An arginine juts from a loop of our target, an NAD(FAD)-dependent dehydrogenase from Clostridia, amid a site that also takes in a cysteine-bearing loop, strands rich in threonine and serine, and a hydrophobic helix face. Against it we set a 94-residue, three-helix minibinder. All structures and binding effects here are model predictions, and experiments might show otherwise.

The target sequence: MKRELTCIICPRGCLLTAEVENGTVTVRGNGCPRGVTYAETECTHPRRTVTSTVRVSNRENTMVSVKTREPVDKADMFKVIERLRAAAVSAPVAIGDIVLADVCGTDIVATKEID

The starting binder: SNEEEEYRIMREFYKGFARGVLKEVRQMKNLGERIEILMELLHQLIDFEEFRPGIRRLNAELFAIKDELNAGASESSIKSKLENVIEGILEMIQ

Predicted starting complex, target first:
Amino acid sequence: MKRELTCIICPRGCLLTAEVENGTVTVRGNGCPRGVTYAETECTHPRRTVTSTVRVSNRENTMVSVKTREPVDKADMFKVIERLRAAAVSAPVAIGDIVLADVCGTDIVATKEID
Amino acid sequence: SNEEEEYRIMREFYKGFARGVLKEVRQMKNLGERIEILMELLHQLIDFEEFRPGIRRLNAELFAIKDELNAGASESSIKSKLENVIEGILEMIQ
């Protein structure tokens, strides 16, 4: 199986070709070793950090930015976003506060301060 | 086809999601965190092939901005360049 990838790990933006055969990933087009690692991960176990917003229940028209502390499986991104749509937190909020614990293998933490 | 329609639905979902993230990024005081979140957002959008050329360009800009920040460039200079990146993303997902 062949996949065409755009490497974003460095400013070169290498156009990669990755072949996946019997659990082996062969990568071409990378300008550095990090491009190989990037392609291998994308082809086998792609992960994403999810940044979103959560409603601040005791402030009018107020949202707080949040992110997953650790990356989640790409397949879980939609589930994380949906869980956050249903969530709320009360002010005050400090950067690093856990907004939701243990969502798809990670805590969700605030990235913005709300007084 | 059904697959093409699902692709379009997910693309529109992630475009809306991206707009929300960009609104919040504009309000963040930590410029390094803005850069990191914008890079993460580009990674979230890279599954949509039509965005890949724009993502290559904008990601390269983010790395250049990160280097300038680390070299001590003024906050106003960095904010201005990050605003250009945000507008570039909005244009890309239009």

Each mutant is made from the running best, initially this binder, and its changes are kept only if it ranks higher.

The binder's Tyr14 rests against target Met77 and Ile81, while its Lys66 has no steady partner. If the Tyr14Phe, Lys66Arg mutant were built, would it beat the running best? Probably not; they are predicted to be even. Phe14 keeps both contacts and Arg66 finds none, so the tyrosine hydroxyl seems dispensable here.

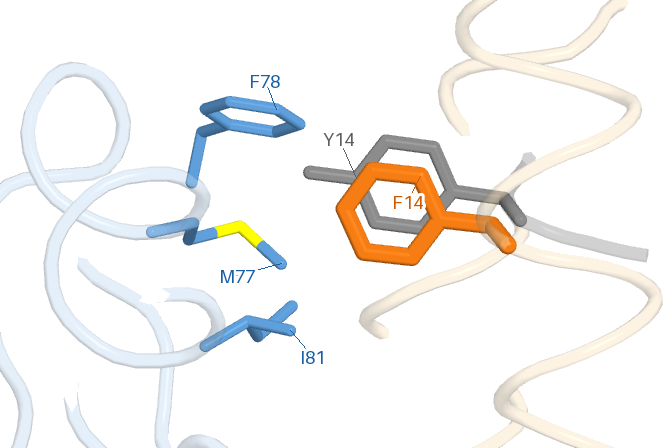
Tyr14Phe, with the old side chain gray, the new one orange, and target Met77, Phe78 and Ile81 blue. Throughout, dashed lines are the polar contacts of just the one model drawn; a bond that most other predictions lack is treated as absent in the text.

Binder Glu24 touches target Thr53 and Ser65 and pairs with Lys112; binder His43 touches target Ile8 and hydrogen-bonds to Glu42 and Arg48. Do Glu24Asn and His43Leu cost us anything? Yes, predicted binding drops. Asn24 retains only Thr53, and Leu43 meets Ile8 and Arg48 without hydrogen bonds. Either loss of polar contacts could be responsible.

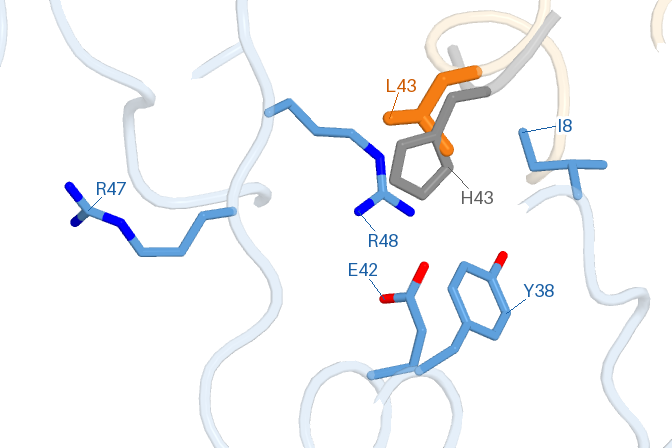
His43Leu beside target Ile8, Glu42 and Arg48.

Binder Phe13 lies on target Phe78 and Ile81, and His43 makes the bonds just described. Do Phe13Ile and His43Ile make a better binder? No, it is predicted to be no different. Ile13 only grazes target Phe78 and Arg85, and Ile43 keeps just Ile8. The histidine's bonds appear optional, which casts suspicion back on Glu24Asn.

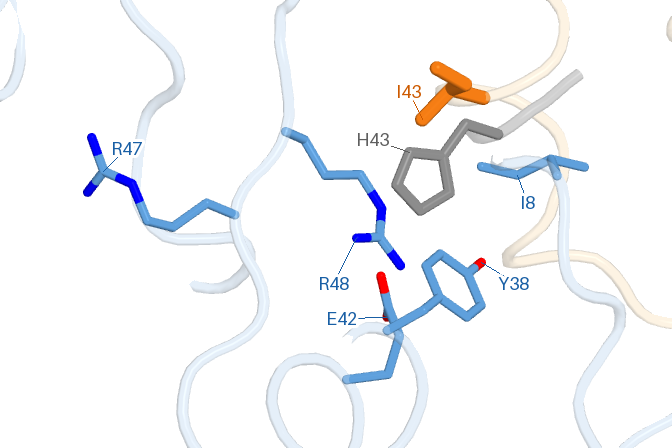
His43Ile with target Ile8, Glu42 and Arg48.

After His43Phe alone, which removes the hydrogen-bonding side chain beside target Glu42 and Arg48, how well does the binder bind? About as well as before, by prediction. The new ring nestles among target Ile8, Tyr38, Glu42 and Arg48, again suggesting that a nonpolar side chain can serve here.

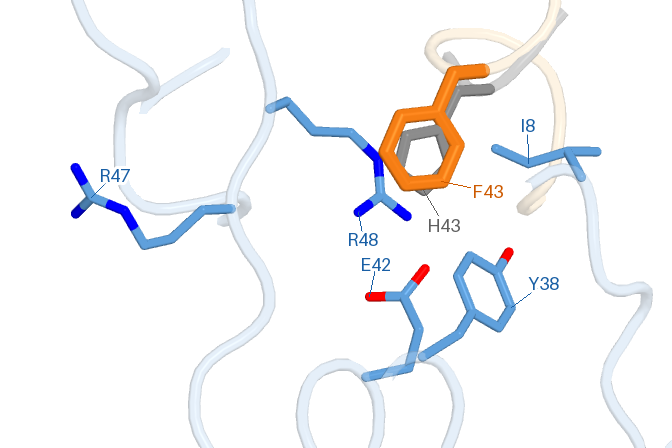
His43Phe among target Ile8, Tyr38, Glu42 and Arg48.

Binder Gln27 hydrogen-bonds to target Lys112, and binder Glu40 leans on target Thr49. Are Gln27Lys and Glu40Phe expected to enhance affinity or reduce it? They are expected to reduce it. Lys27 has no stable contact, Phe40 moves to target Thr51, and the whole binder shifts. Repulsion between the lysines or the ring's bulk may be to blame.

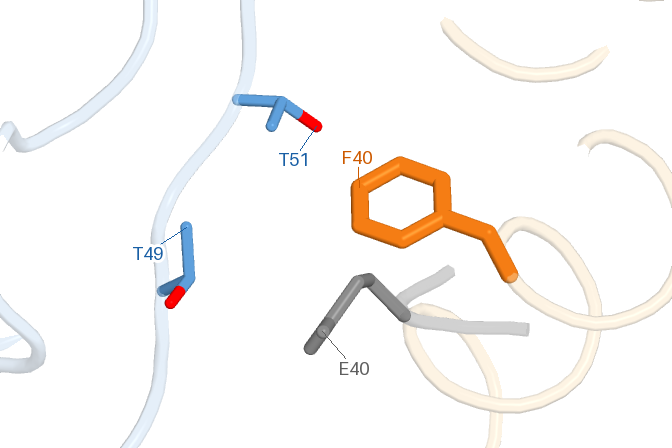
Glu40Phe near target Thr49 and Thr51.

Asp47, in a binder loop, forms salt bridges with target Arg48 and Lys74, while binder Phe63 covers target Ile9, Cys10 and Pro11. Would Asp47Pro with Phe63Ala be a stronger or a weaker candidate? Far weaker, the prediction suggests. The mutant cannot be placed reliably on the target. Removing a charged anchor and an aromatic one together is a plausible cause, though we cannot divide the blame.

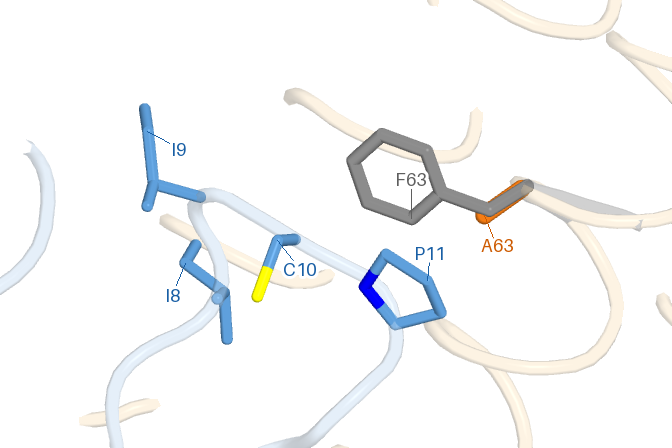
Phe63Ala, laid onto the earlier design's pose, beside target Ile9, Cys10 and Pro11.

Binder Asn59 touches target Ile8 and hydrogen-bonds to its backbone. If we built Asn59Arg with Asp47Glu, lengthening the acid that bridges Arg48 and Lys74, would it beat the running best? Probably not; it is predicted to fall short. Both residues keep their partners, but binder His43 loses its backbone bond to Arg48, and binder Ala60 leaves target Pro11. Longer side chains may nudge their neighbours away.

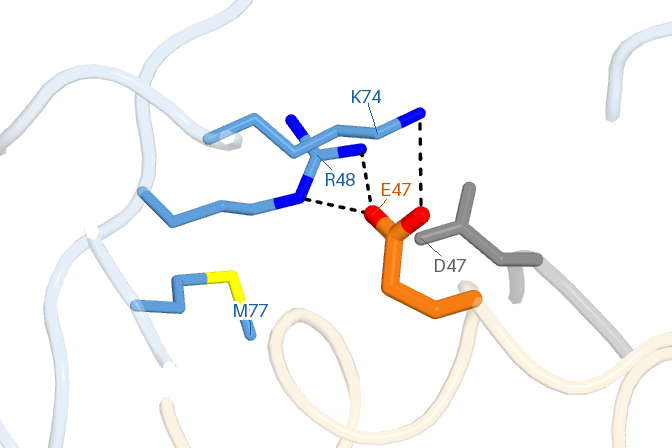
Asp47Glu with target Arg48, Lys74 and Met77.

Binder Arg52 only brushes target Glu4 and Thr6, and Glu40 still leans on target Thr49. Do Glu40Asp and Arg52Gln cost us anything? No, they gain predicted binding, and both are carried forward. Asp40 stays on Thr49, while Gln52 hydrogen-bonds to Thr6. An amide suits that threonine and may explain the gain, but neither change is tested alone.

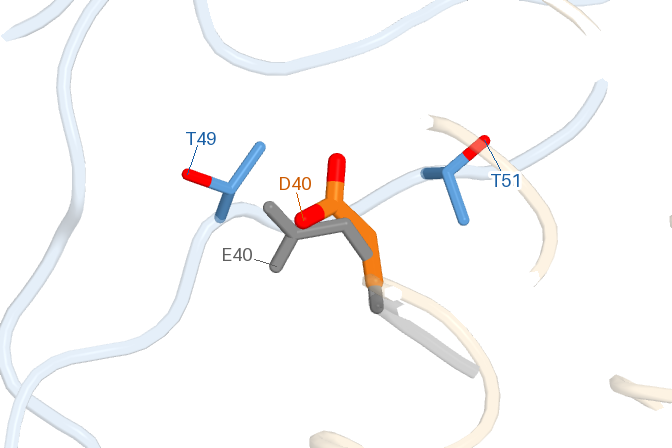
Glu40Asp beside target Thr49 and Thr51.

Now binder Asp40 touches target Thr49, and binder Ile55 skims target Ile8. Do Asp40Leu and Ile55Ala make a better binder? No, a far worse one, as modelled. Leu40 keeps Thr49, Ala55 reaches nothing, and binder Glu33 loses its salt bridge to target Lys67. These modest differences do not readily explain so large a fall.

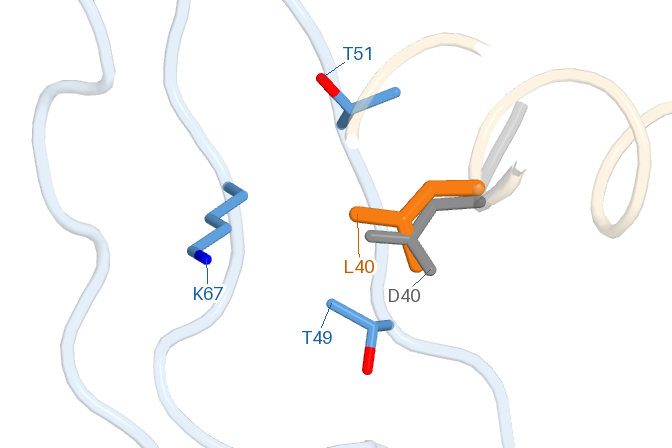
Asp40Leu near target Thr49, Thr51 and Lys67.

Met10, on the binder's first helix, lies against target Phe78. After Met10Ile, how well does it bind? Less well, the prediction says. Ile10 still meets Phe78, so the contacts offer little explanation; perhaps flexible methionine fits the ring more comfortably.

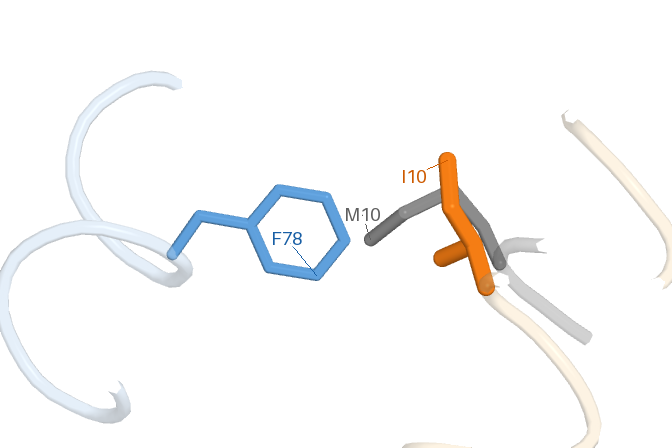
Met10Ile beside target Phe78.

Recall that the binder's Gln27 bonds to target Lys112, and its Asn59 to the backbone of target Ile8. Should Gln27Arg and Asn59Glu enhance affinity or reduce it? A large reduction is expected. Arg27 scarcely reaches the like-charged lysine, and Glu59 touches Ile8 without bonding. Glutamate, unlike asparagine or arginine, has no side-chain donor for a backbone carbonyl, which may contribute.

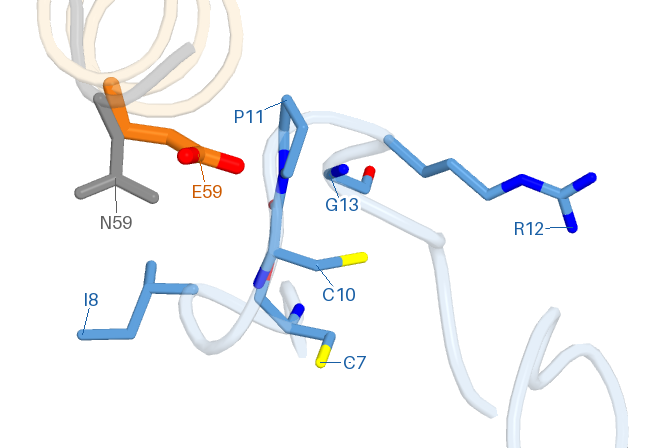
Asn59Glu with target Ile8, Cys10, Pro11 and Gly13.

Binder Tyr14 sits on target Met77 and Ile81, and binder His43 bonds to target Glu42 and Arg48. Would Tyr14Lys with His43Arg be a stronger or a weaker candidate? Much weaker, by prediction. No trustworthy arrangement emerges, so we can only infer that charge on a hydrophobic patch, or one arginine beside another, is unwelcome.

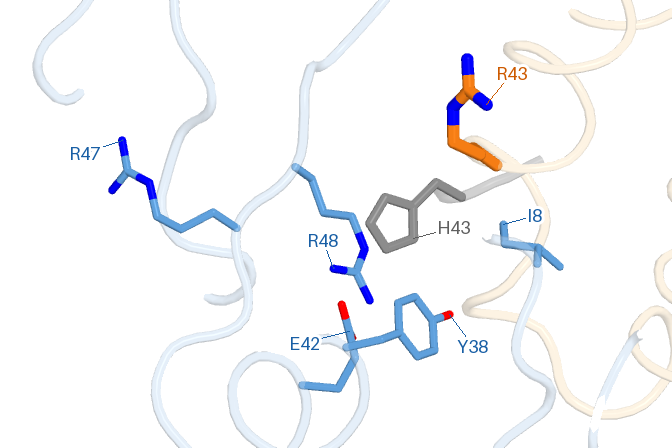
His43Arg near target Ile8, Glu42 and Arg48.

On the binder's second helix, Glu33 pairs with target Lys67 and Asp40 touches target Thr49. If Glu33Met with Asp40Ile were built, would it beat the running best? Most likely yes, the prediction says, and we keep both. Met33 settles on target Thr111, Ile40 spans target Thr49 and Thr51, and binder Glu36 takes over Lys67. Threonine methyl groups may welcome the nonpolar contact, although the mutants carrying Leu40 and Phe40 warn that hydrophobicity is no guarantee.

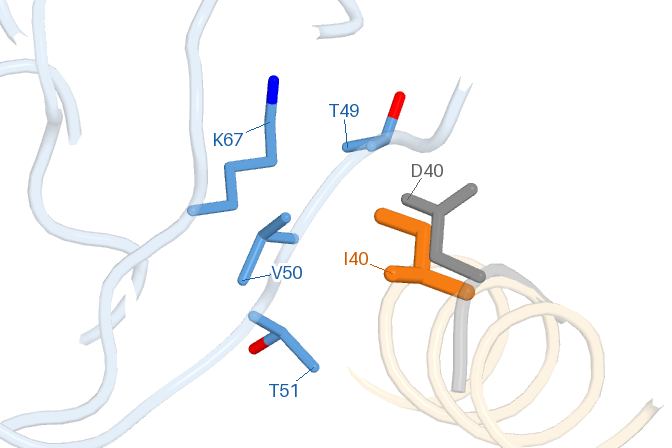
Asp40Ile with target Thr49, Val50, Thr51 and Lys67.

Binder Ile37 fits among target Thr51, Lys67 and Thr111. Does Ile37Met cost us anything? Yes, some computed binding is lost. Met37 has the same partners, so contacts alone do not say why; the compact, branched isoleucine may fill the space better.

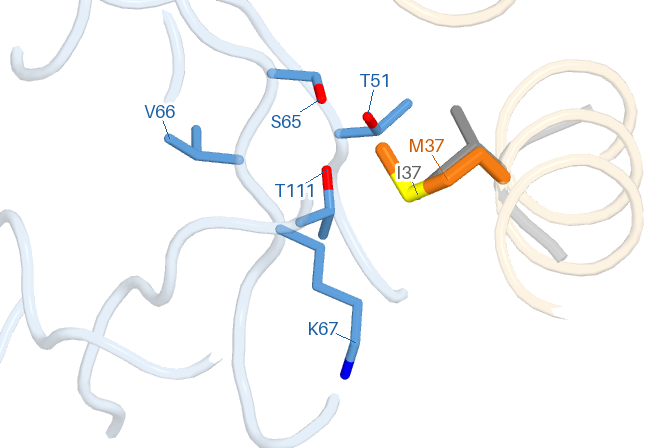
Ile37Met among target Thr51, Lys67 and Thr111.

Binder Met10 touches target Phe78, and binder Gln27 bonds to target Lys112. Do Met10Leu and Gln27Glu make a better binder? No, the modelled result is about the same. Leu10 lets go of the target, while Glu27 forms a salt bridge with Lys112. The effects may cancel, or both may be small.

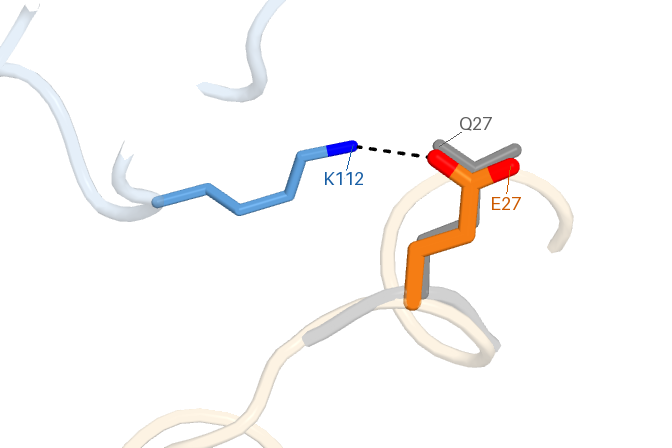
Gln27Glu beside target Lys112.

Binder Ile46 presses on target Ile8, which binder Ile55 only grazes. After Ile46Asp and Ile55Trp, how well does it bind? Far less well, as predicted. Trp55 covers target Thr6 and Ile8, and Asp46 pairs with target Arg48 but lands near the target's Glu42. Repulsion between the acids, lost hydrophobic contact or tryptophan's bulk could outweigh the new interactions.

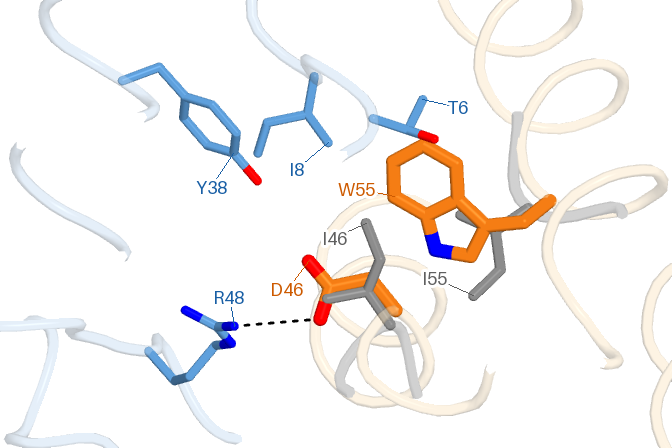
Ile46Asp and Ile55Trp with target Thr6, Ile8, Tyr38 and Arg48.

Binder Asn2 makes no lasting contact with the target. Is Asn2Gln expected to enhance affinity or reduce it? It is expected to do neither. Gln2 also has no partner, and is presumably too distant to matter.

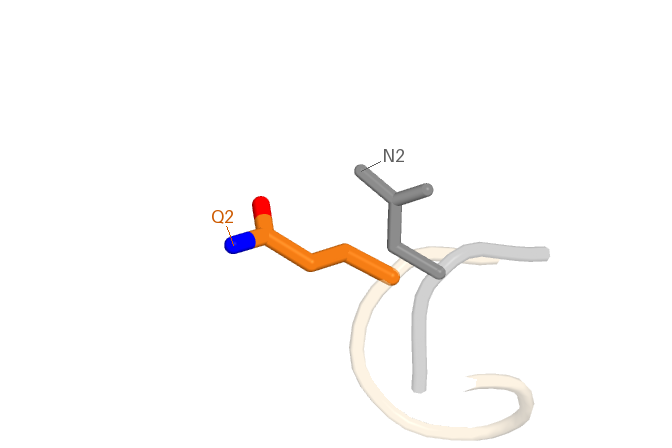
Asn2Gln, with no target residue close enough to draw.

Binder Phe17 lies across target Thr51, Ser52 and Ile81. Would Phe17Val be a stronger or a weaker candidate? Far stronger, the prediction suggests, and we keep it. Val17 retains Ser52 and Ile81, while binder Phe13 gains target Arg85 and binder Tyr14 bonds to the backbone of target Phe78. The smaller side chain probably lets the first helix seat better.

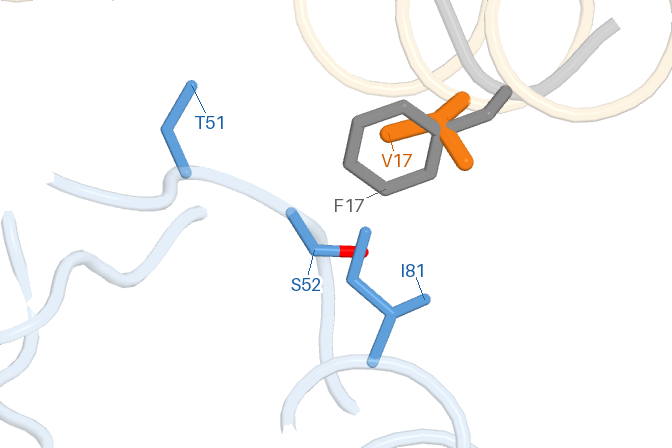
Phe17Val beside target Thr51, Ser52 and Ile81.

This mutant is the overall best, predicted to bind far better than the start. It carries Phe17Val, Glu33Met, Glu40Ile (by way of aspartate) and Arg52Gln.

Its sequence: SNEEEEYRIMREFYKGVARGVLKEVRQMKNLGMRIEILMILLHQLIDFEEFQPGIRRLNAELFAIKDELNAGASESSIKSKLENVIEGILEMIQ

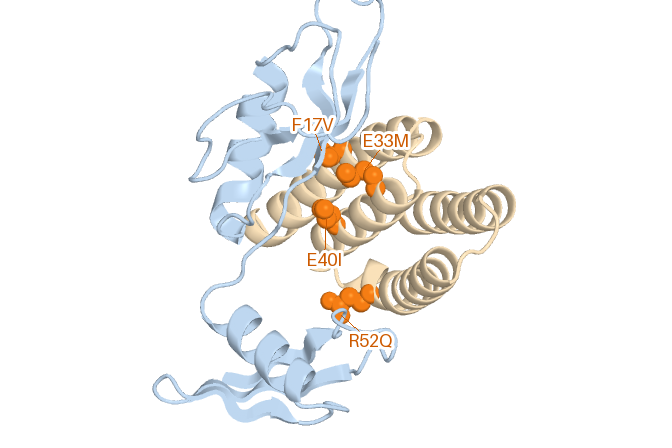
The final complex, with the target pale blue, the binder pale orange, and side chains that differ from the start as orange spheres.

So what does this target want? On the binder's first helix, the predictions favor Met10 and an aromatic residue at 14 against target Met77, Phe78 and Ile81, and most clearly a small valine at 17. Target Lys112 appears best served by Glu24 and an amide or acid at 27. Over the target's threonines, they favor Ile37 and the pairing of Met33 with Ile40, while binder Glu36 meets target Lys67. Further along, the favored binder has the short Asp47 between target Arg48 and Lys74, Ile46 and Asn59 at target Ile8, Gln52 at target Thr6, and Phe63 over the cysteine loop, though that evidence comes from paired changes. Binder position 43 tolerates histidine or phenylalanine. The predictions argue against bulk at 17 and, less certainly, against positive charge at 14, 27 or 43, acids at 46 or 59, and stripping away Asp47 and Phe63 together.